Tuning an antibody Fv against a GyrI-like protein

The starting design is a 220-residue antibody Fv that sits across helices, strands and loops of a GyrI-like small molecule binding domain-containing protein from Bacilli. Every structure and binding outcome here comes from computation, not from experiment.

Target: MIRKYLKRIFIRDYDPFAIKLGYQKWKEAKENTFAIFYSERDAWWFATELPDNKWAVWNDEGQMPHPFTVFSTWGEAIGYLREVFEQEGFPEQNWKPEGYNEGEDVFLKRPDKKMCEEVRLFVMERSFE

Starting design: VH: DVQLQESGPSLVKPSQTLSLTCSVTGDSVTSRFWSWIRKFPGNRLEYMGYVNHYGIPYYNPSLKSRISITRDTSKNQYYLDLNSVTTEDTATYYCANGSGSYWGQGTLVTVSA VL: DIVLTQSPATLSVTPGNSVSLSCRASQSVKKFLHWYQQKSHESPRLLIKYALILVSGIPSRFSGSGSGTDFTLSINSVETEDFGMYFCQQSKEKTSTFGGGTKLEIK

This is the structural model for those sequences.
């Protein structure tokens, strides 16, 4: 109950970040955002498809608006994310790209937007800890 | 929280092996990469190498034939052995995790006859 | 080997003023550039990872920018606890390297 109320409050605070990504509202940005892997300190790494069909990669550590790096293609974005993941040395179970059915290869195809609802939950989890 | 602590001798004679231990608490030595870094007089930092979560080491080429980084999962420790030391190996030695988020306090090792 | 060149070697500043510290790489390290602070008698502390990302618990007056070969650490309104050494580190290669450091001192 209290956590759901706090999620609603912090969702409104994300609009400035969405504007930097090129969206009007966070609702639009998060529908195009995919969690990729879990890192330390309960932070996650994300990829967001931008309105110009490029990809922003960002980590949700710290306060909004988060810094992000833009890549022209999904292949470049996911390749960078994999390189970061491997440098950190986290267990492979932390690699959990959203937007894929079991067995699909994230390096061969972009993620499916129809699975974006789980991303909304991941983005807000830090607000409650 | 993760904590690291170096232990070992503060004085080593030339040509001997410098051996240090890093004790890890708050995390498993098998769940991250673990590294050794040293700081020379004059504030120059040198990355010495790391051991990955499978126990496979990777070394700075400048140290390649002299260095060994190993671990003991039952003690939750990892180790530095540096062979054939000279006075140029005098430095403060740090253990740290691979991302550099956690560091030990550092231990000064002097190599002197 | 990837050489990181930090400038200036020493930077004197009055608290309250803002500063920028430079790190230049001999070849592209993309975004694999990290910034550390080391105060006297302390271990290094990670401030900025992957060029841009402020580590949790680090004051918001610190920020990072850059990609490729040119990187900057900025400190907005320097405080007395900020004085000390600052190092950049590249992790593009498994044989990571550090810059020579910039000493930030009171003017």
């Amino acid at each position: 109950m209290i956590r759901k109320y706090l999620k609603r409050i912090f969702i409104r605070d994300y609009d400035p970040f969405a504007i930097k990504l090129g969206y009007q509202k966070w609702k639009e940005a998060k529908e195009n955002t995919f969690a990729i892997f879990y890192s330390e300190r309960d932070a996650w790494w994300f990829a967001t498809e931008l309105p110009d069909n490029k990809w922003a990669v960002w980590n949700d550590e710290g306060q909004m608006p988060h810094p992000f790096t833009v890549f022209s293609t999904w292949g470049e974005a996911i390749g960078y994310l994999r390189e970061v993941f491997e440098q950190e040395g986290f267990p492979e179970q932390n690699w959990k790209p959203e937007g894929y059915n079991e067995g699909e290869d994230v390096f061969l195809k972009r993620p499916d937007k129809k699975m974006c609802e789980e991303v909304r939950l991941f983005v807000m989890e830090r607000s409650f800890e | 929280d993760v904590q690291l602590q170096e232990s070992g001798p503060s004085l080593v004679k030339p040509s001997q092996t410098l051996s240090l231990t890093c004790s890890v608490t708050g995390d498993s030595v098998t769940s991250r990469f673990w590294s050794w870094i040293r700081k020379f007089p004059g504030n120059r930092l040198e990355y010495m190498g790391y051991v990955n979560h499978y126990g496979i080491p990777y070394y700075n080429p400048s140290l390649k034939s002299r260095i060994s980084i190993t671990r003991d999962t039952s003690k939750n420790q990892y180790y530095l052995d540096l062979n054939s030391v000279t006075t140029e190996d005098t430095a403060t030695y740090y253990c740290a995790n691979g991302s550099g988020s956690y560091w030990g306090q550092g231990t000064l090792v002097t190599v002197s006859a | 080997d990837i050489v990181l060149t930090q400038s200036p070697a020493t930077l004197s500043v009055t608290p309250g003023n803002s500063v920028s510290l430079s790190c230049r790489a001999s070849q592209s390290v993309k975004k694999f550039l990290h910034w550390y602070q080391q105060k006297s008698h302390e271990s290094p502390r990670l401030l900025i990872k992957y060029a841009l990302i402020l580590v949790s618990g680090i004051p918001s007056r610190f920020s990072g920018s850059g990609s490729g070969t040119d990187f900057t650490l900025s400190i907005n309104s320097v405080e007395t606890e900020d004085f000390g050494m600052y190092f950049c580190q590249q992790s593009k290669e498994k044989t990571s390297t550090f810059g020579g450091g910039t000493k930030l001192e009171i003017k």

Numbering is sequential along each chain, not by an antibody scheme. Binder residues carry VH or VL, and unprefixed residues are the target's.

VL makes most of the contacts. VL Phe32 and VL Tyr50 lie against the helix spanning Tyr80 to Glu88, while VL Lys30 and VL Lys92 pair with Glu83. VL Lys49 reaches Glu61, and VH Arg32 and VH Ser101 meet Glu40.

Step 1 combines VH F33R and VL K31L. The phenylalanine rests on Gln87 and Gly89, the lysine on Thr69 and Tyr80. Predicted binding is essentially unchanged, so the starting design remains the current lead. The arginine hydrogen-bonds to the backbone of Glu86 and Gln87, and the leucine keeps the lysine's partners, suggesting an even trade.

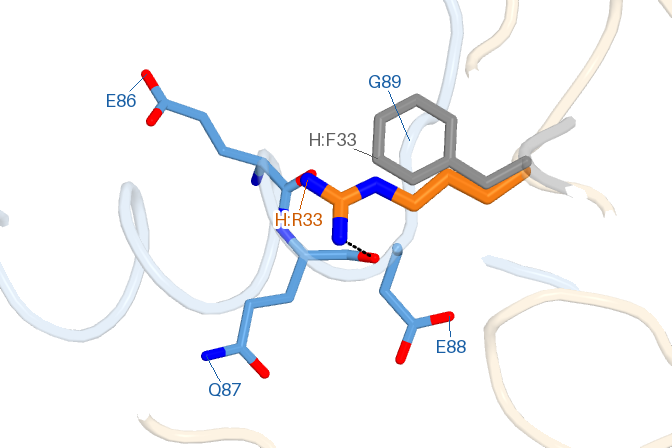
VH F33R beside Gln87 and Gly89, with the old side chain gray, the new one orange and target residues blue. Here and below, any dashes link polar atoms that lie close in one sampled model; the text goes by what most predictions agree on, which may be fewer bonds.

Step 2 makes VL Y50R and VL S91Q. The tyrosine covers Trp45 and Val84 and hydrogen-bonds to Glu88, while the serine bonds to Gln87. The modelled interaction gets much weaker. No reliable pose emerges, so the cause is uncertain, though losing a ring from a hydrophobic patch may contribute.

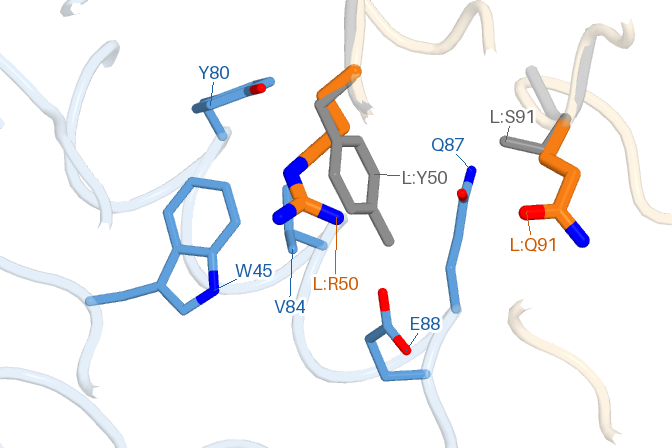
VL Y50R and VL S91Q, overlaid on the earlier pose near Trp45, Val84 and Gln87.

Step 3 pairs VH R32G with VH S101R, replacing a salt bridge partner and a hydrogen bond partner of Glu40, respectively. The pair is computed to be favorable and enters the current lead. VH Gly32 only grazes Glu88 and Gly89, but VH Arg101, in CDR-H3, bridges both Glu40 and Glu61 and lies against Arg41. VH Tyr102 gains a hydrogen bond to Arg41. The positive charge seems better placed where it reaches both acids.

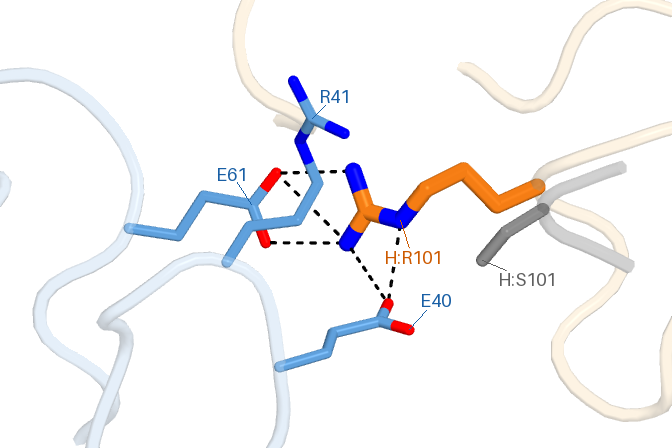
VH S101R with Glu40, Arg41 and Glu61.

Step 4 tries VH G32N and VH R101L, changing the lightly engaged glycine and the arginine between Glu40 and Glu61. Predicted binding is sharply reduced, and the complex cannot be placed with confidence. Leucine cannot form salt bridges, a plausible cause, although the asparagine may share the blame.

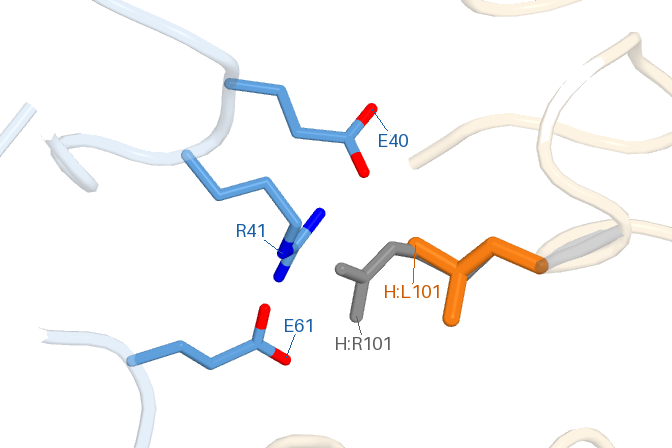
VH R101L, overlaid on the earlier pose near Glu40, Arg41 and Glu61.

Step 5 introduces VH Y54D in CDR-H2, where the tyrosine has no consistent target contact. The change is expected to help and is carried forward. The aspartate finds no steady partner either, but hydrogen bonds appear from VH His53 to the Gly89 backbone and from VH Asn97 to Glu40. The benefit may be indirect, through how the loops settle.

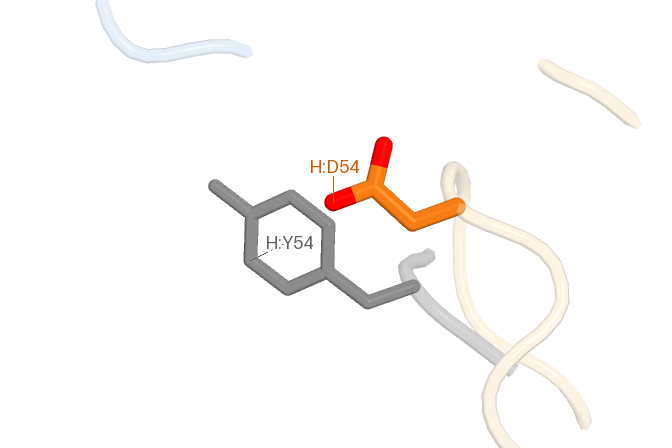
VH Y54D, with no target residue near enough to draw.

Step 6, VL I53A, trims a CDR-L2 side chain that leans on Trp45. It is computed to be strongly unfavorable. The alanine merely brushes Pro67, and although VL Leu52 picks up Phe68, VL Ser56 loses a hydrogen bond to Glu61. Hydrophobic bulk against the tryptophan probably anchors this loop.

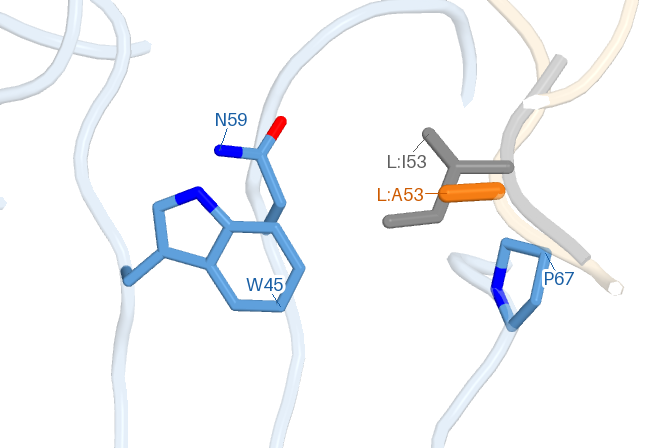
VL I53A near Trp45, Asn59 and Pro67.

Step 7 makes VH R101A alone, removing the side chain that spans Glu40, Arg41 and Glu61. Predicted binding is greatly reduced. The alanine holds no lasting contact. This isolates the arginine's importance and suggests that its salt bridges and packing outweigh any repulsion from Arg41.

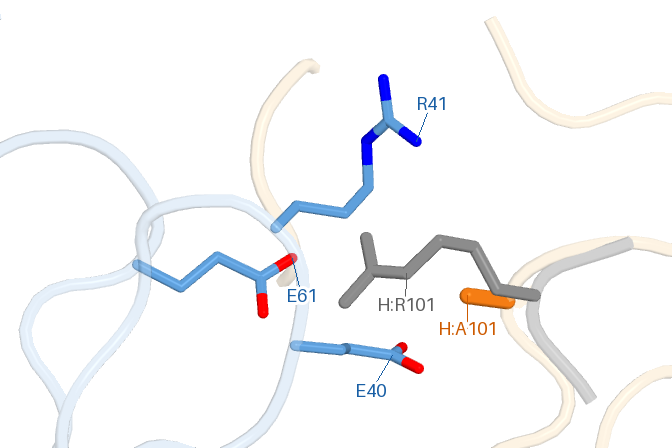
VH R101A beside Glu40, Arg41 and Glu61.

Step 8, VL L52F, enlarges a leucine that sits on Pro67. The modelled interaction gets weaker. The ring touches Pro67, Phe68 and Thr69, and VL Lys31 gains a hydrogen bond to Thr69, but VL Ser56 loses one to Glu61. The extra bulk may shift the loop, costing more than the added contacts return.

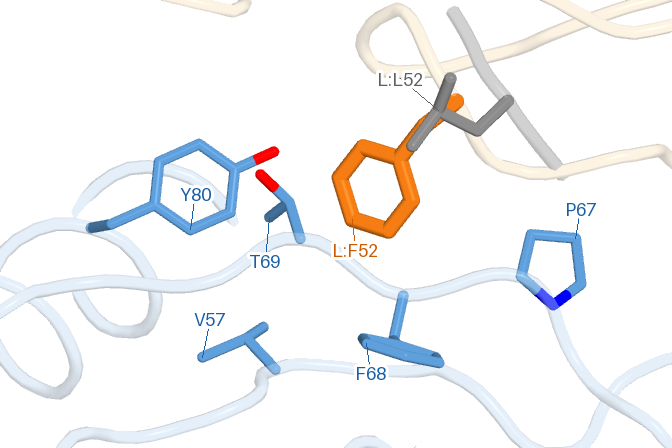
VL L52F with Pro67, Phe68 and Thr69.

Step 9 joins VH N97R with VL Y50W. The asparagine hydrogen-bonds to Glu40, and the tyrosine contacts Trp45, Val84 and Glu88. Together they are expected to hurt. The arginine forms a salt bridge with Glu40, and the tryptophan keeps the tyrosine's partners and adds Gln87. However, VH Ser99 loses its bond to Glu40 and VL Phe32 leaves Val84, so the larger residues may be displacing their neighbors.

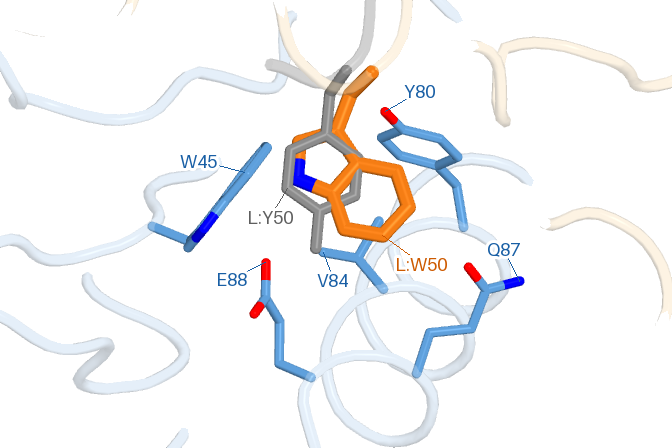
VL Y50W among Trp45, Val84, Gln87 and Glu88.

Step 10 brings back VL K31L, now with VL L52N. In the current lead, the lysine touches Tyr80 and the outgoing leucine touches Pro67. Predicted binding is improved, and both changes are kept. VL Leu31 covers Thr69 and Tyr80, while VL Asn52 retains Pro67 and hydrogen-bonds to Thr69. Threonine offers both a methyl and a hydroxyl, which may suit this nonpolar and polar pair, but neither change is tested alone.

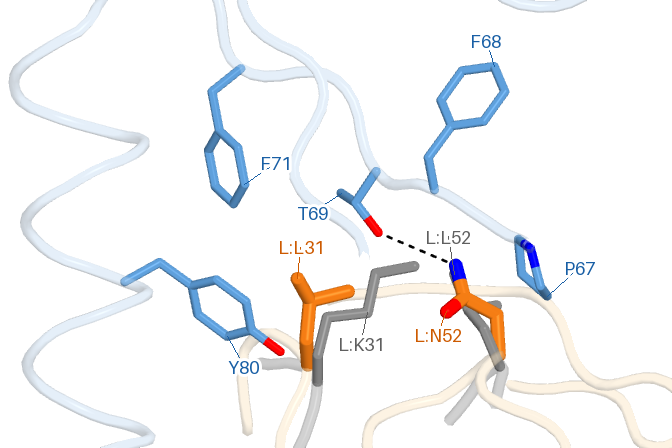
VL L52N and VL K31L around Pro67, Thr69 and Tyr80.

Step 11 makes VH R101K and the framework change VL K49D. Both old residues form salt bridges with Glu61, and the arginine also holds Glu40. The combination is computed to be highly unfavorable and yields no trustworthy pose. An aspartate would plausibly repel Glu61, and lysine may replace arginine poorly.

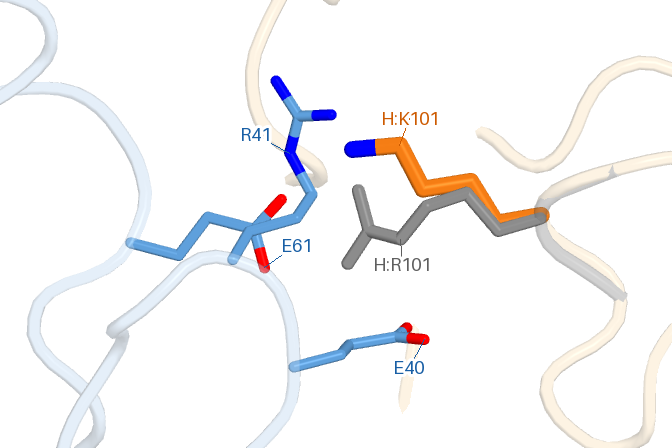
VH R101K, overlaid on the earlier pose near Glu40, Arg41 and Glu61.

Step 12 couples VH R101A, at the Glu40 and Glu61 bridge, with VL F32Y, where the phenylalanine lies on Tyr80, Glu83, Val84 and Gln87. The modelled interaction gets far weaker. The alanine scarcely reaches Glu40 and Arg41, and the tyrosine misses Val84. VL Leu31 gains Phe71, but the Glu83 salt bridges and the bond from VH Tyr102 to Arg41 disappear. Given step 7, the alanine could account for the drop, leaving the tyrosine's effect unclear.

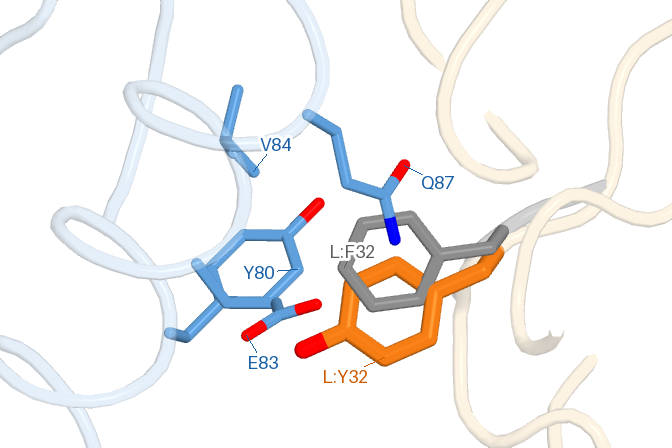
VL F32Y with Tyr80, Glu83, Val84 and Gln87.

Step 13 tries VL F32S, at that same helix-facing ring, and VL S56N, where the serine hydrogen-bonds to Glu61 and the Gly62 backbone. Predicted binding is reduced. VL Ser32 offers only a hydrogen bond to Gln87, while VL Asn56 keeps most of the old contacts but drops one bond to Glu61. Bonds from VL Asn52 to Thr69 and from the VL Ser91 backbone to Gln87 also go. Lost aromatic packing is a likely contributor.

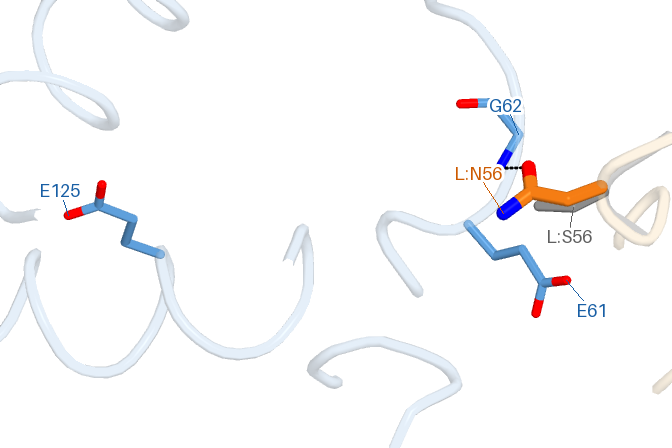
VL S56N near Glu61 and Gly62.

Step 14 combines VH R101K and VL L31V, altering the bridge to Glu40 and Glu61 and the cover over Thr69 and Tyr80. This is expected to hurt badly. The lysine pairs only with Glu61, the valine touches only Tyr80, and VH Ser99 loses Glu40. Lysine's single amine apparently cannot span both acids as arginine's broad guanidinium does, though the shorter valine may also matter.

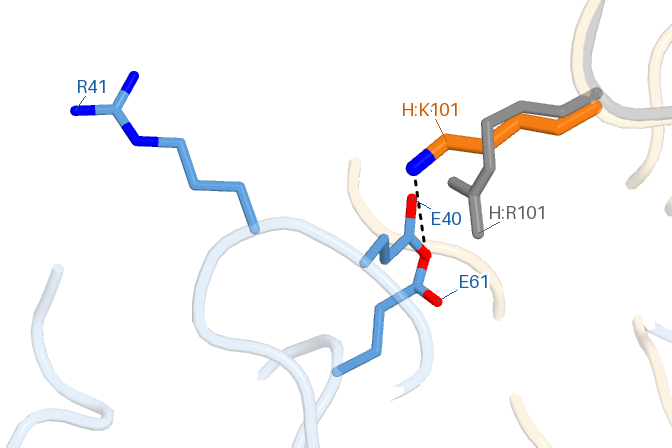
VH R101K with Glu40, Arg41 and Glu61.

The best design is the lead from step 10, carrying VH R32G, VH Y54D, VH S101R, VL K31L and VL L52N. Its interface is modelled with confidence, and predicted binding is greatly improved over the start.

Final design: VH: DVQLQESGPSLVKPSQTLSLTCSVTGDSVTSGFWSWIRKFPGNRLEYMGYVNHDGIPYYNPSLKSRISITRDTSKNQYYLDLNSVTTEDTATYYCANGSGRYWGQGTLVTVSA VL: DIVLTQSPATLSVTPGNSVSLSCRASQSVKLFLHWYQQKSHESPRLLIKYANILVSGIPSRFSGSGSGTDFTLSINSVETEDFGMYFCQQSKEKTSTFGGGTKLEIK

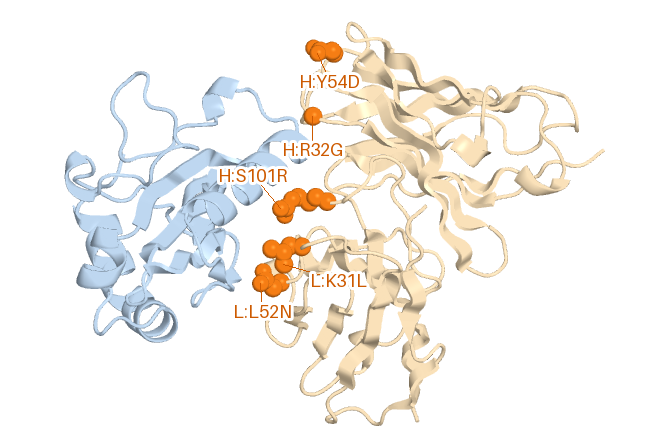
The final complex, with the target pale blue, the binder pale orange and side chains that differ from the start as orange spheres.

Against this target, the predictions favor well-placed positive charge: arginine at VH 101 between Glu40 and Glu61, with lysines retained at VL 49 for Glu61 and at VL 30 and VL 92 for Glu83. They favor hydrophobic cover, with isoleucine at VL 53 on Trp45 and, on the evidence of paired changes, phenylalanine at VL 32 and tyrosine at VL 50 along the helix. Leucine at VL 31 with asparagine at VL 52 suits the Thr69 patch, and aspartate at VH 54 seems to help indirectly. They disfavor replacing VH Arg101, shrinking VL Ile53, probably placing an acid beside Glu61, and adding bulk that costs neighboring residues their hydrogen bonds.